# Substitutions in a nanobody against UbiE

The target is the ubiquinone/menaquinone biosynthesis C-methyltransferase UbiE.

Target sequence: MIKQRIVETNEGIQDGLTVVVFDRFAKGMRDKGWNNVDWFIDTGIKRGNILEIGPGPGYVGLEWLKRCPQATLTGCEISGEMIKLAEKNACDYGFESRARYLEGNCMHMPVPDASFDAVISNGSLHEWEDPGKVFHEINRVLKPGGQFCVADMRRDVNPVVKWMIYASTQPREIRPGFISSLNAAYTVKEISDVLSKSPLENVTVNKAFFGLLISGHKRLEA

Starting nanobody, numbered sequentially along the chain: EVQLLESGGGEVQPGGSLRLSCAASGFISDFSPLSWYRQAPGKQREWVSEILGVVYTEYAESVKGRFTISRDNAKNTLYLQMSSLRAEDTAVYYCAKSKSMLIPGGPGHWGQGTLVTVKP

Predicted starting complex, target first:
């Protein structure tokens, strides 16, 4: 039986110690190439001006920029501490002219209508208080025909899978946060139901091992 | 540098069966999920089934009970046994490898695909 969702705070990671532990985790994933950049590119997100929702320390978006040399990226992040880190990392990558980060709530992003070619998000969906509002914001900010890709963990995982991932997660200090995030995660059914009511088109919600992979488009104008 | 090559596609009648194979060249860790995806014309690629190691499997609801994923480590080969095939199963089928079981994300390596056509 799938347990009910246990909500995490909307304020993102604000504690300095937690930021450091998460950065070590995110950097380790980056160093091993364990990210969704290939999936974003395979889906068609490989150029243009893109928005990243919840970039955290920024490694996923920066690795995407590395693969996409003519592209630009704007990150929308609620945590001021994460923004400082993402800006530092963008500078370390040499991408300060191609990446910028805005403080904002993903349900009400401080960017213009129809201003982005694509939207990506990795590892943030479980933190969204109202995913329906965020998908409406995704639709608002996309240019007509623009694509989006959203990935995160799912709550409808087998308990054996849950414990295999938990036991394998490094550094070990991130493990309580992993459980918290998994309990806050959405199921495939929950997200499919949300998206059935959205204006986004050609929406696919796929399982991965313990993840949700969501993609789709904003309608082309006639 | 893993290379994946699918085979076994073809035309079948509704209710028929087909077995897809995916030969891998190179090492595949027991901790790297292997999967099948499919793409019908004009649609996005969709997940069909996944295996971790030899025994842990999952299936999309639309194929559960009709398709079986398996892996033969000695032959370095992934299989998809398809039965009770329907017109909506017509697609190019791709075998895929995830980089790690620790990623809540999509595959990093893909085969070139094999076409399955279920005739009306």
């Amino acid at each position: 039986m799938i347990k009910q969702r246990i909500v995490e705070t909307n304020e993102g990671i604000q504690d300095g110690l937690t930021v450091v532990v998460f950065d070590r985790f995110a950097k380790g994933m980056r160093d091993k190439g364990w990210n969704n950049v290939d999936w974003f590119i395979d889906t068609g997100i490989k150029r243009g001006n893109i928005l990243e929702i919840g970039p955290g320390p920024g490694y996923v978006g920066l690795e995407w920029l590395k693969r996409c040399p003519q592209a630009t990226l704007t990150g929308c992040e609620i945590s001021g501490e994460m923004i400082k880190l993402a800006e530092k990392n963008a500078c370390d990558y040499g991408f300060e002219s191609r990446a910028r980060y805005l403080e904002g709530n993903c349900m009400h992003m401080p960017v213009p209508d129809a201003s982005f070619d694509a939207v990506i998000s990795n590892g943030s969906l479980h933190e969204w208080e109202d995913p329906g509002k965020v998908f409406h914001e995704i639709n608002r900010v996309l240019k007509p025909g623009g694509q989006f890709c959203v990935a995160d963990m799912r709550r409808d995982v087998n308990p054996v899978v849950k414990w295999m991932i938990y036991a394998s997660t490094q550094p070990r200090e991130i493990r309580p946060g992993f459980i918290s995030s998994l309990n806050a995660a959405y199921t495939v059914k929950e997200i499919s139901d949300v998206l059935s009511k959205s204006p986004l088109e050609n929406v696919t919600v796929n399982k991965a091992f313990f993840g949700l992979l969501i993609s789709g488009h904003k309608r082309l104008e006639a | 540098e893993v290379q994946l090559l699918e085979s076994g596609g073809g035309e079948v009648q509704p209710g028929g069966s087909l077995r897809l194979s995916c030969a891998a060249s190179g090492f595949i860790s027991d901790f790297s999920p292997l999967s099948w995806y499919r793409q019908a014309p004009g649609k996005q690629r969709e997940w069909v089934s996944e295996i971790l190691g030899v025994v842990y499997t999952e299936y999309a609801e639309s194929v559960k009970g009709r398709f079986t994923i398996s892996r033969d480590n000695a032959k370095n080969t992934l299989y998809l046994q398809m039965s009770s095939l329907r017109a909506e199963d017509t697609a190019v089928y791709y075998c895929a490898k995830s980089k790690s079981m620790l990623i809540p994300g999509g595959p990093g390596h893909w085969g070139q695909g094999t076409l399955v056509t279920v005739k009306p």

All structures and binding changes here are computed predictions, not experimental observations.

## Trial 1: S100Y and L102V

With S100Y and L102V, the binder is expected to bind less tightly than the starting design. Both original CDR3 residues lean on the target's W34, and L102 also reaches I165 and S168 on a target helix. The variant cannot be placed reliably, so its contacts are unknown. Tyrosine may crowd W34, or the shorter valine may miss the helix.

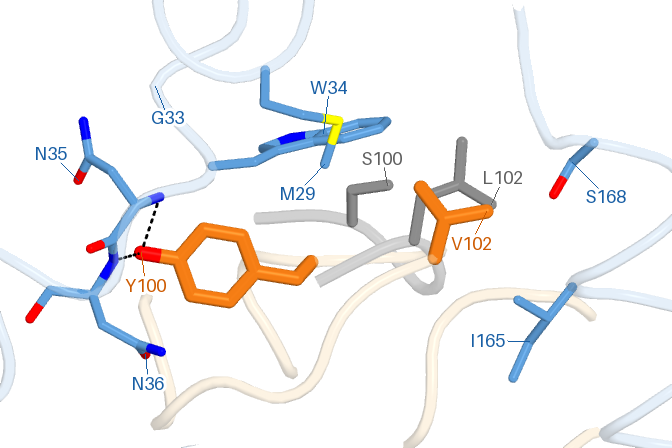
S100Y and L102V near target W34, I165 and S168, with old side chains gray, new ones orange and target residues blue. These views use one predicted model apiece and draw its polar contacts as dashes; only those that persist from model to model count as bonds in the text.

## Trial 2: E50T and I103L

Against the best design so far, still the start, the E50T/I103L variant ranks lower for predicted binding. E50 in CDR2 lies against target F209 and hydrogen-bonds to its backbone, while I103 in CDR3 meets target W34. No dependable structure emerges. Threonine may be too short for that hydrogen bond, though its effect cannot be separated from I103L.

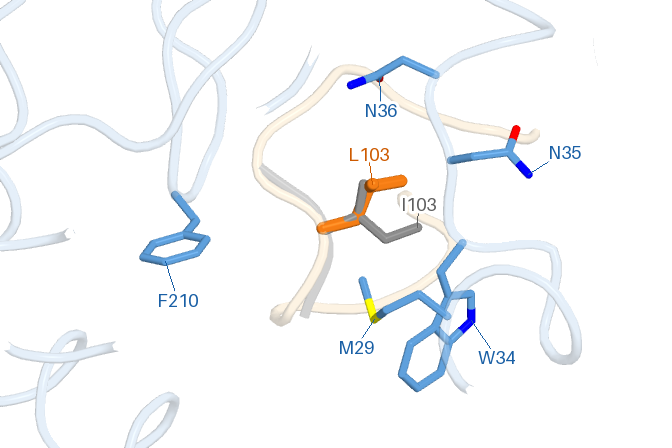
I103L beside target M29, W34, N35 and F210.

## Trial 3: M101L and G105D

With M101L and G105D, the nanobody is predicted to bind more weakly than the start. In CDR3, M101 sits in a hydrophobic patch of target M164, I165 and F209, whereas G105 only grazes target N36, A208 and L213. The new arrangement is uncertain. Branched leucine might fit the patch less well than flexible methionine, but either substitution could be responsible.

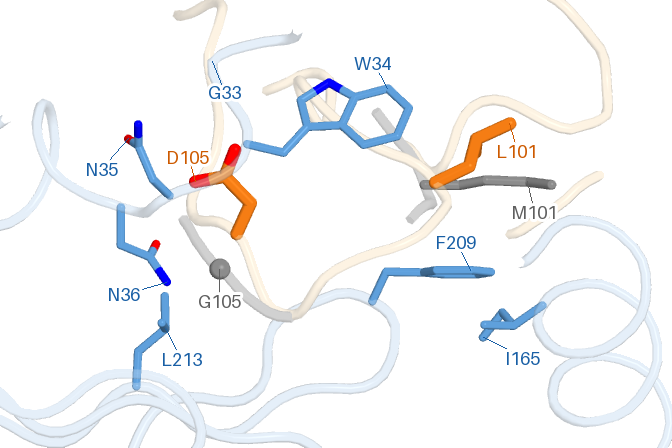
M101L and G105D with target W34, N36, I165 and F209.

## Trial 4: M101L and L102P

With M101L and L102P in place, the modelled binder engages the target worse than the start does. These substitutions alter both CDR3 side chains that meet target I165, and leave no clear binding geometry. Proline restricts the backbone and lacks an amide hydrogen, so it could also bend the loop out of shape.

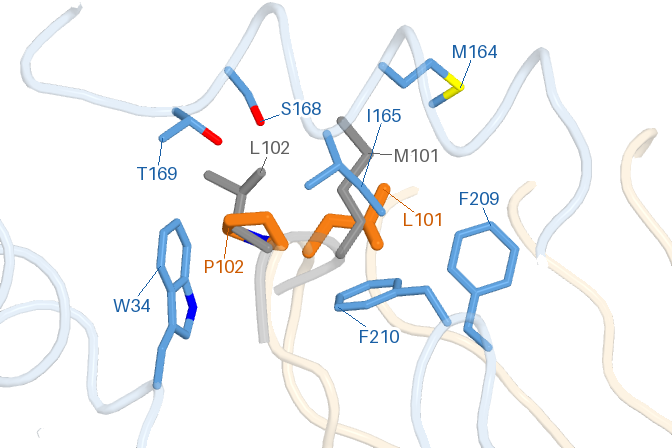
M101L and L102P among target W34, M164, I165, S168 and F209.

## Trial 5: L52N and L102K

With L52N and L102K, predicted binding is weaker than for the start. L52 in CDR2 originally rests against target M164 and F209, and L102 against target W34, I165 and S168. The replacements cannot be located with confidence, but polar asparagine and charged lysine are plausibly poor partners for these largely nonpolar surfaces.

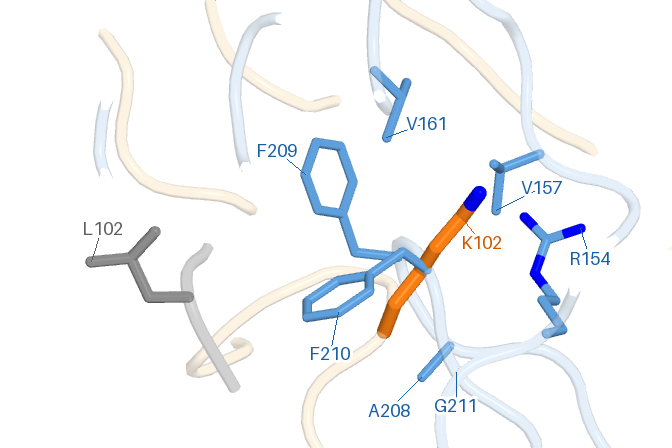
L102K, with the variant overlaid on the earlier design's pose and target R154, V161, F209 and F210 drawn.

## Trial 6: M101D and L102V

M101D with L102V is expected to loosen binding relative to the start. Aspartate puts a charge where methionine met target M164, I165 and F209, and valine shortens the neighboring side chain. Burying a carboxylate without a partner is costly, which could explain the loss, although there is no trustworthy complex to check.

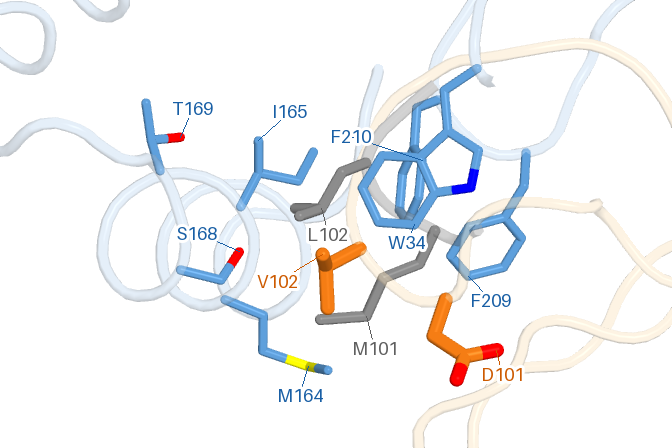
M101D and L102V near target W34, M164, I165 and F209.

## Trial 7: L102V and P104L

Compared with the start, the L102V/P104L variant ranks lower for computed binding. P104 in CDR3 originally nestles against target D152, M153 and F210. Where leucine would sit is unresolved, so the contacts cannot tell us whether it fits poorly or whether trimming L102 does the damage.

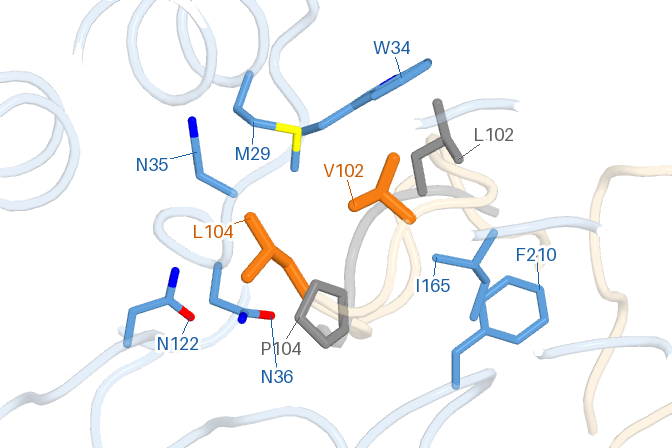
L102V and P104L with target W34, N122, I165 and F210.

## Trial 8: M101L and P104R

The M101L/P104R binder is predicted to bind more weakly than the start. Arginine might seem a natural partner for target D152, but the variant has no reliable placement to support a salt bridge. Its charge may sit badly beside target M153 and F210, and M101L again alters the contact with the hydrophobic patch.

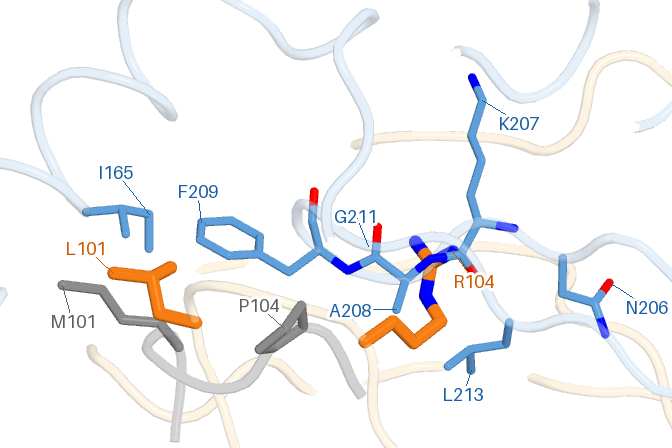
M101L and P104R, overlaid on the earlier design's pose, with target I165, K207, F209 and L213.

## Trial 9: Y59D and G106I

With Y59D and G106I, modelled engagement of the target is worse than for the start. Y59 in CDR2 only brushes target K207, while the backbone of G106 in CDR3 hydrogen-bonds to target N36. The new contacts are unclear. Bulky isoleucine may disfavor the backbone shape that lets glycine make this bond.

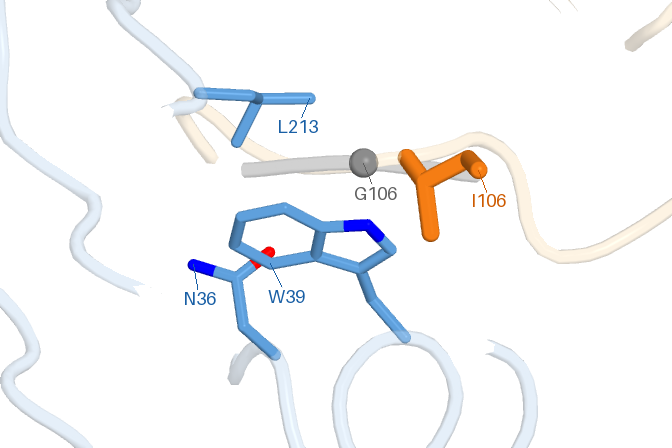
G106I beside target N36, W39 and L213.

## Trial 10: E58Y and G105N

With E58Y and G105N in place, computed binding is weaker, and the start remains the best design so far. E58 in CDR2 forms salt bridges with target R154 and K207, which neutral tyrosine cannot reproduce. That seems a likelier cause than changing the lightly engaged G105, but no convincing structure is available to confirm it.

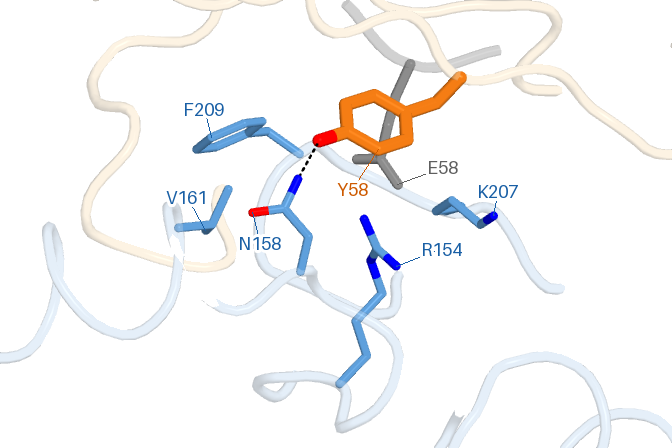
E58Y near target R154, N158 and K207.

## Trial 11: S98L and P104Y

With S98L and P104Y, the binder is expected to bind more tightly than the start. Y104 keeps proline's contacts with target D152, M153 and F210, extends to A151 and G123, and hydrogen-bonds to the G123 backbone. Also in CDR3, L98 skims target A208 and F209, where serine had no steady contact, and I103 gains contact with target N35.

Tyrosine's long ring and polar tip appear to suit this site, although S98L may share the credit. Both substitutions carry forward.

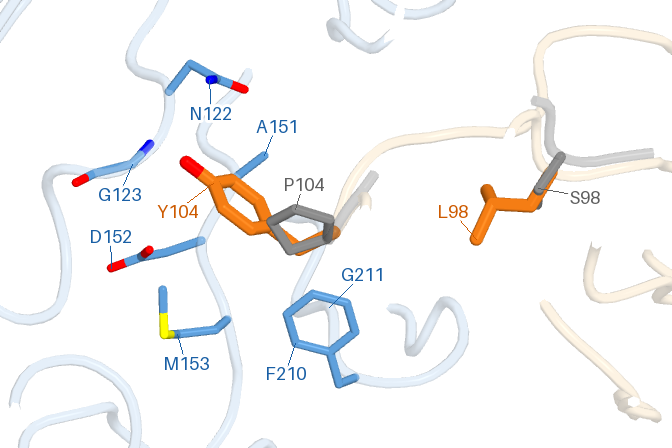
S98L and P104Y with target G123, A151, D152, M153 and F210.

## Trial 12: I103S and G105V

Against the trial 11 design, the I103S/G105V variant ranks higher for predicted binding. I103 lay against target W34 and N35, whereas S103 only brushes M29, W34 and F210. Meanwhile V105 replaces glycine's glancing contacts with a closer fit along target W34, N35 and N36. The smaller residue at 103 may give valine room to take over this loop.

Elsewhere, binder framework residue Y37 gains a hydrogen bond to the target K207 backbone, L98 settles onto target A208 and F209, and L102 loses target I165. Both substitutions are kept.

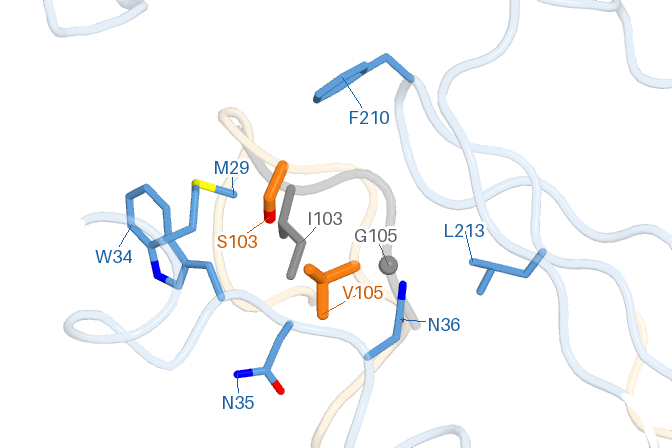
I103S and G105V along target W34, N35 and N36.

## Trial 13: M101L and L102P

Adding M101L and L102P to the trial 12 design gives a binder predicted to bind far more weakly. Beforehand, M101 touches target M164 and F209, and L102 touches target W34 and S168. Afterward, the complex is poorly defined. As in trial 4, lost packing or a distorted loop could be the cause, and the gains elsewhere do not rescue this pair.

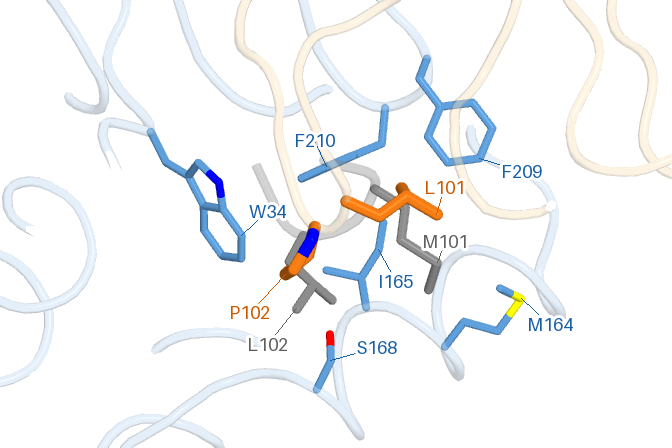
M101L and L102P near target W34, M164, S168 and F209.

## Trial 14: L102F and Y104P

With L102F and Y104P, the modelled binder engages the target far worse than the trial 12 design. There, Y104 hydrogen-bonds to target N122 and the G123 backbone, and also contacts A151, D152, M153, F210 and G211. Proline has neither that reach nor the hydroxyl, and phenylalanine may be too bulky between target W34 and S168. Both explanations are inferences, since the variant has no credible docking arrangement.

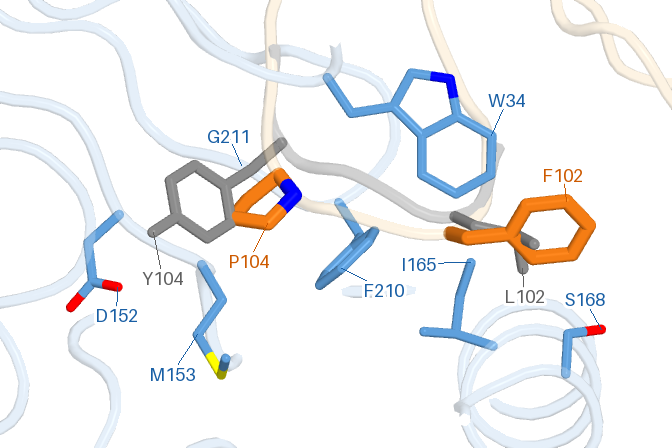
L102F and Y104P with target W34, D152, M153, S168 and F210.

## Trial 15: L52W and V105D

With L52W and V105D, predicted binding is stronger than for the trial 12 design. In that design L52 contacts only target F209, while W52 spreads across V161, M164 and F209. D105 retains valine's contacts with target W34, N35 and N36 and adds hydrogen bonds to the N35 and N36 backbone.

Binder S103 also settles against target W34, while Y104 loses its hydrogen bond to target N122 and its packing against N122 and G123. Broader hydrophobic coverage and a carboxylate suited to backbone amides plausibly outweigh those losses. Both substitutions are kept.

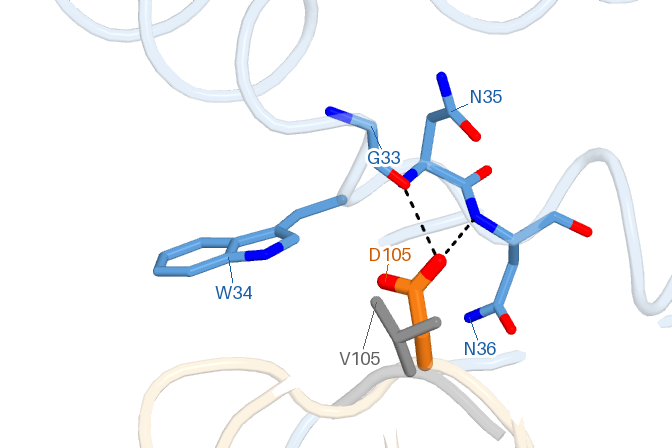
V105D beside target G33, W34, N35 and N36.

## The resulting design

The best overall is the trial 15 design, which differs from the start by L52W, S98L, I103S, P104Y and G105D. Its predicted binding is far better than the start's, with moderate confidence in the modelled interface.

Final sequence: EVQLLESGGGEVQPGGSLRLSCAASGFISDFSPLSWYRQAPGKQREWVSEIWGVVYTEYAESVKGRFTISRDNAKNTLYLQMSSLRAEDTAVYYCAKLKSMLSYDGPGHWGQGTLVTVKP

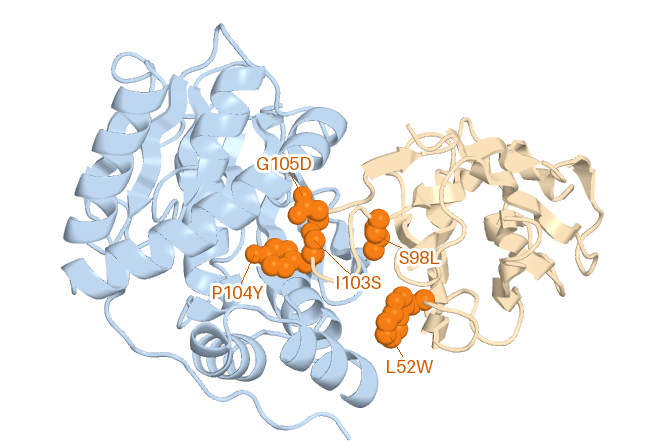
The whole final complex, with the target pale blue, the binder pale orange and side chains that differ from the start as orange spheres.

## What UbiE wants from a binder

The predictions favor hydrophobic coverage of target F209 and the helix bearing V161 and M164, supplied by binder P33, W52, Y56, L98 and M101. They favor a hydroxyl-tipped aromatic at binder position 104, reaching the target G123 backbone. Along the target's W34–N36 loop, the preferred combination is leucine at 102, a small residue at 103, aspartate at 105 and glycine at 106.

Polar anchors persist around this core. Binder E58 pairs with target R154 and K207, K99 pairs with target D38, and E50 bonds to the target F209 backbone. Framework Y37, Q44, R45 and W47 hydrogen-bond along the target's N202–K207 stretch.

The predictions argue against replacing binder M101 or L102, since every variant that does so fares worse. Single trials also caution against removing the acids at 50 and 58, making 52 polar or enlarging 106. All substitutions come in pairs, so these preferences describe combinations: aspartate at 105 appears both in a losing variant with M101L and in the best design.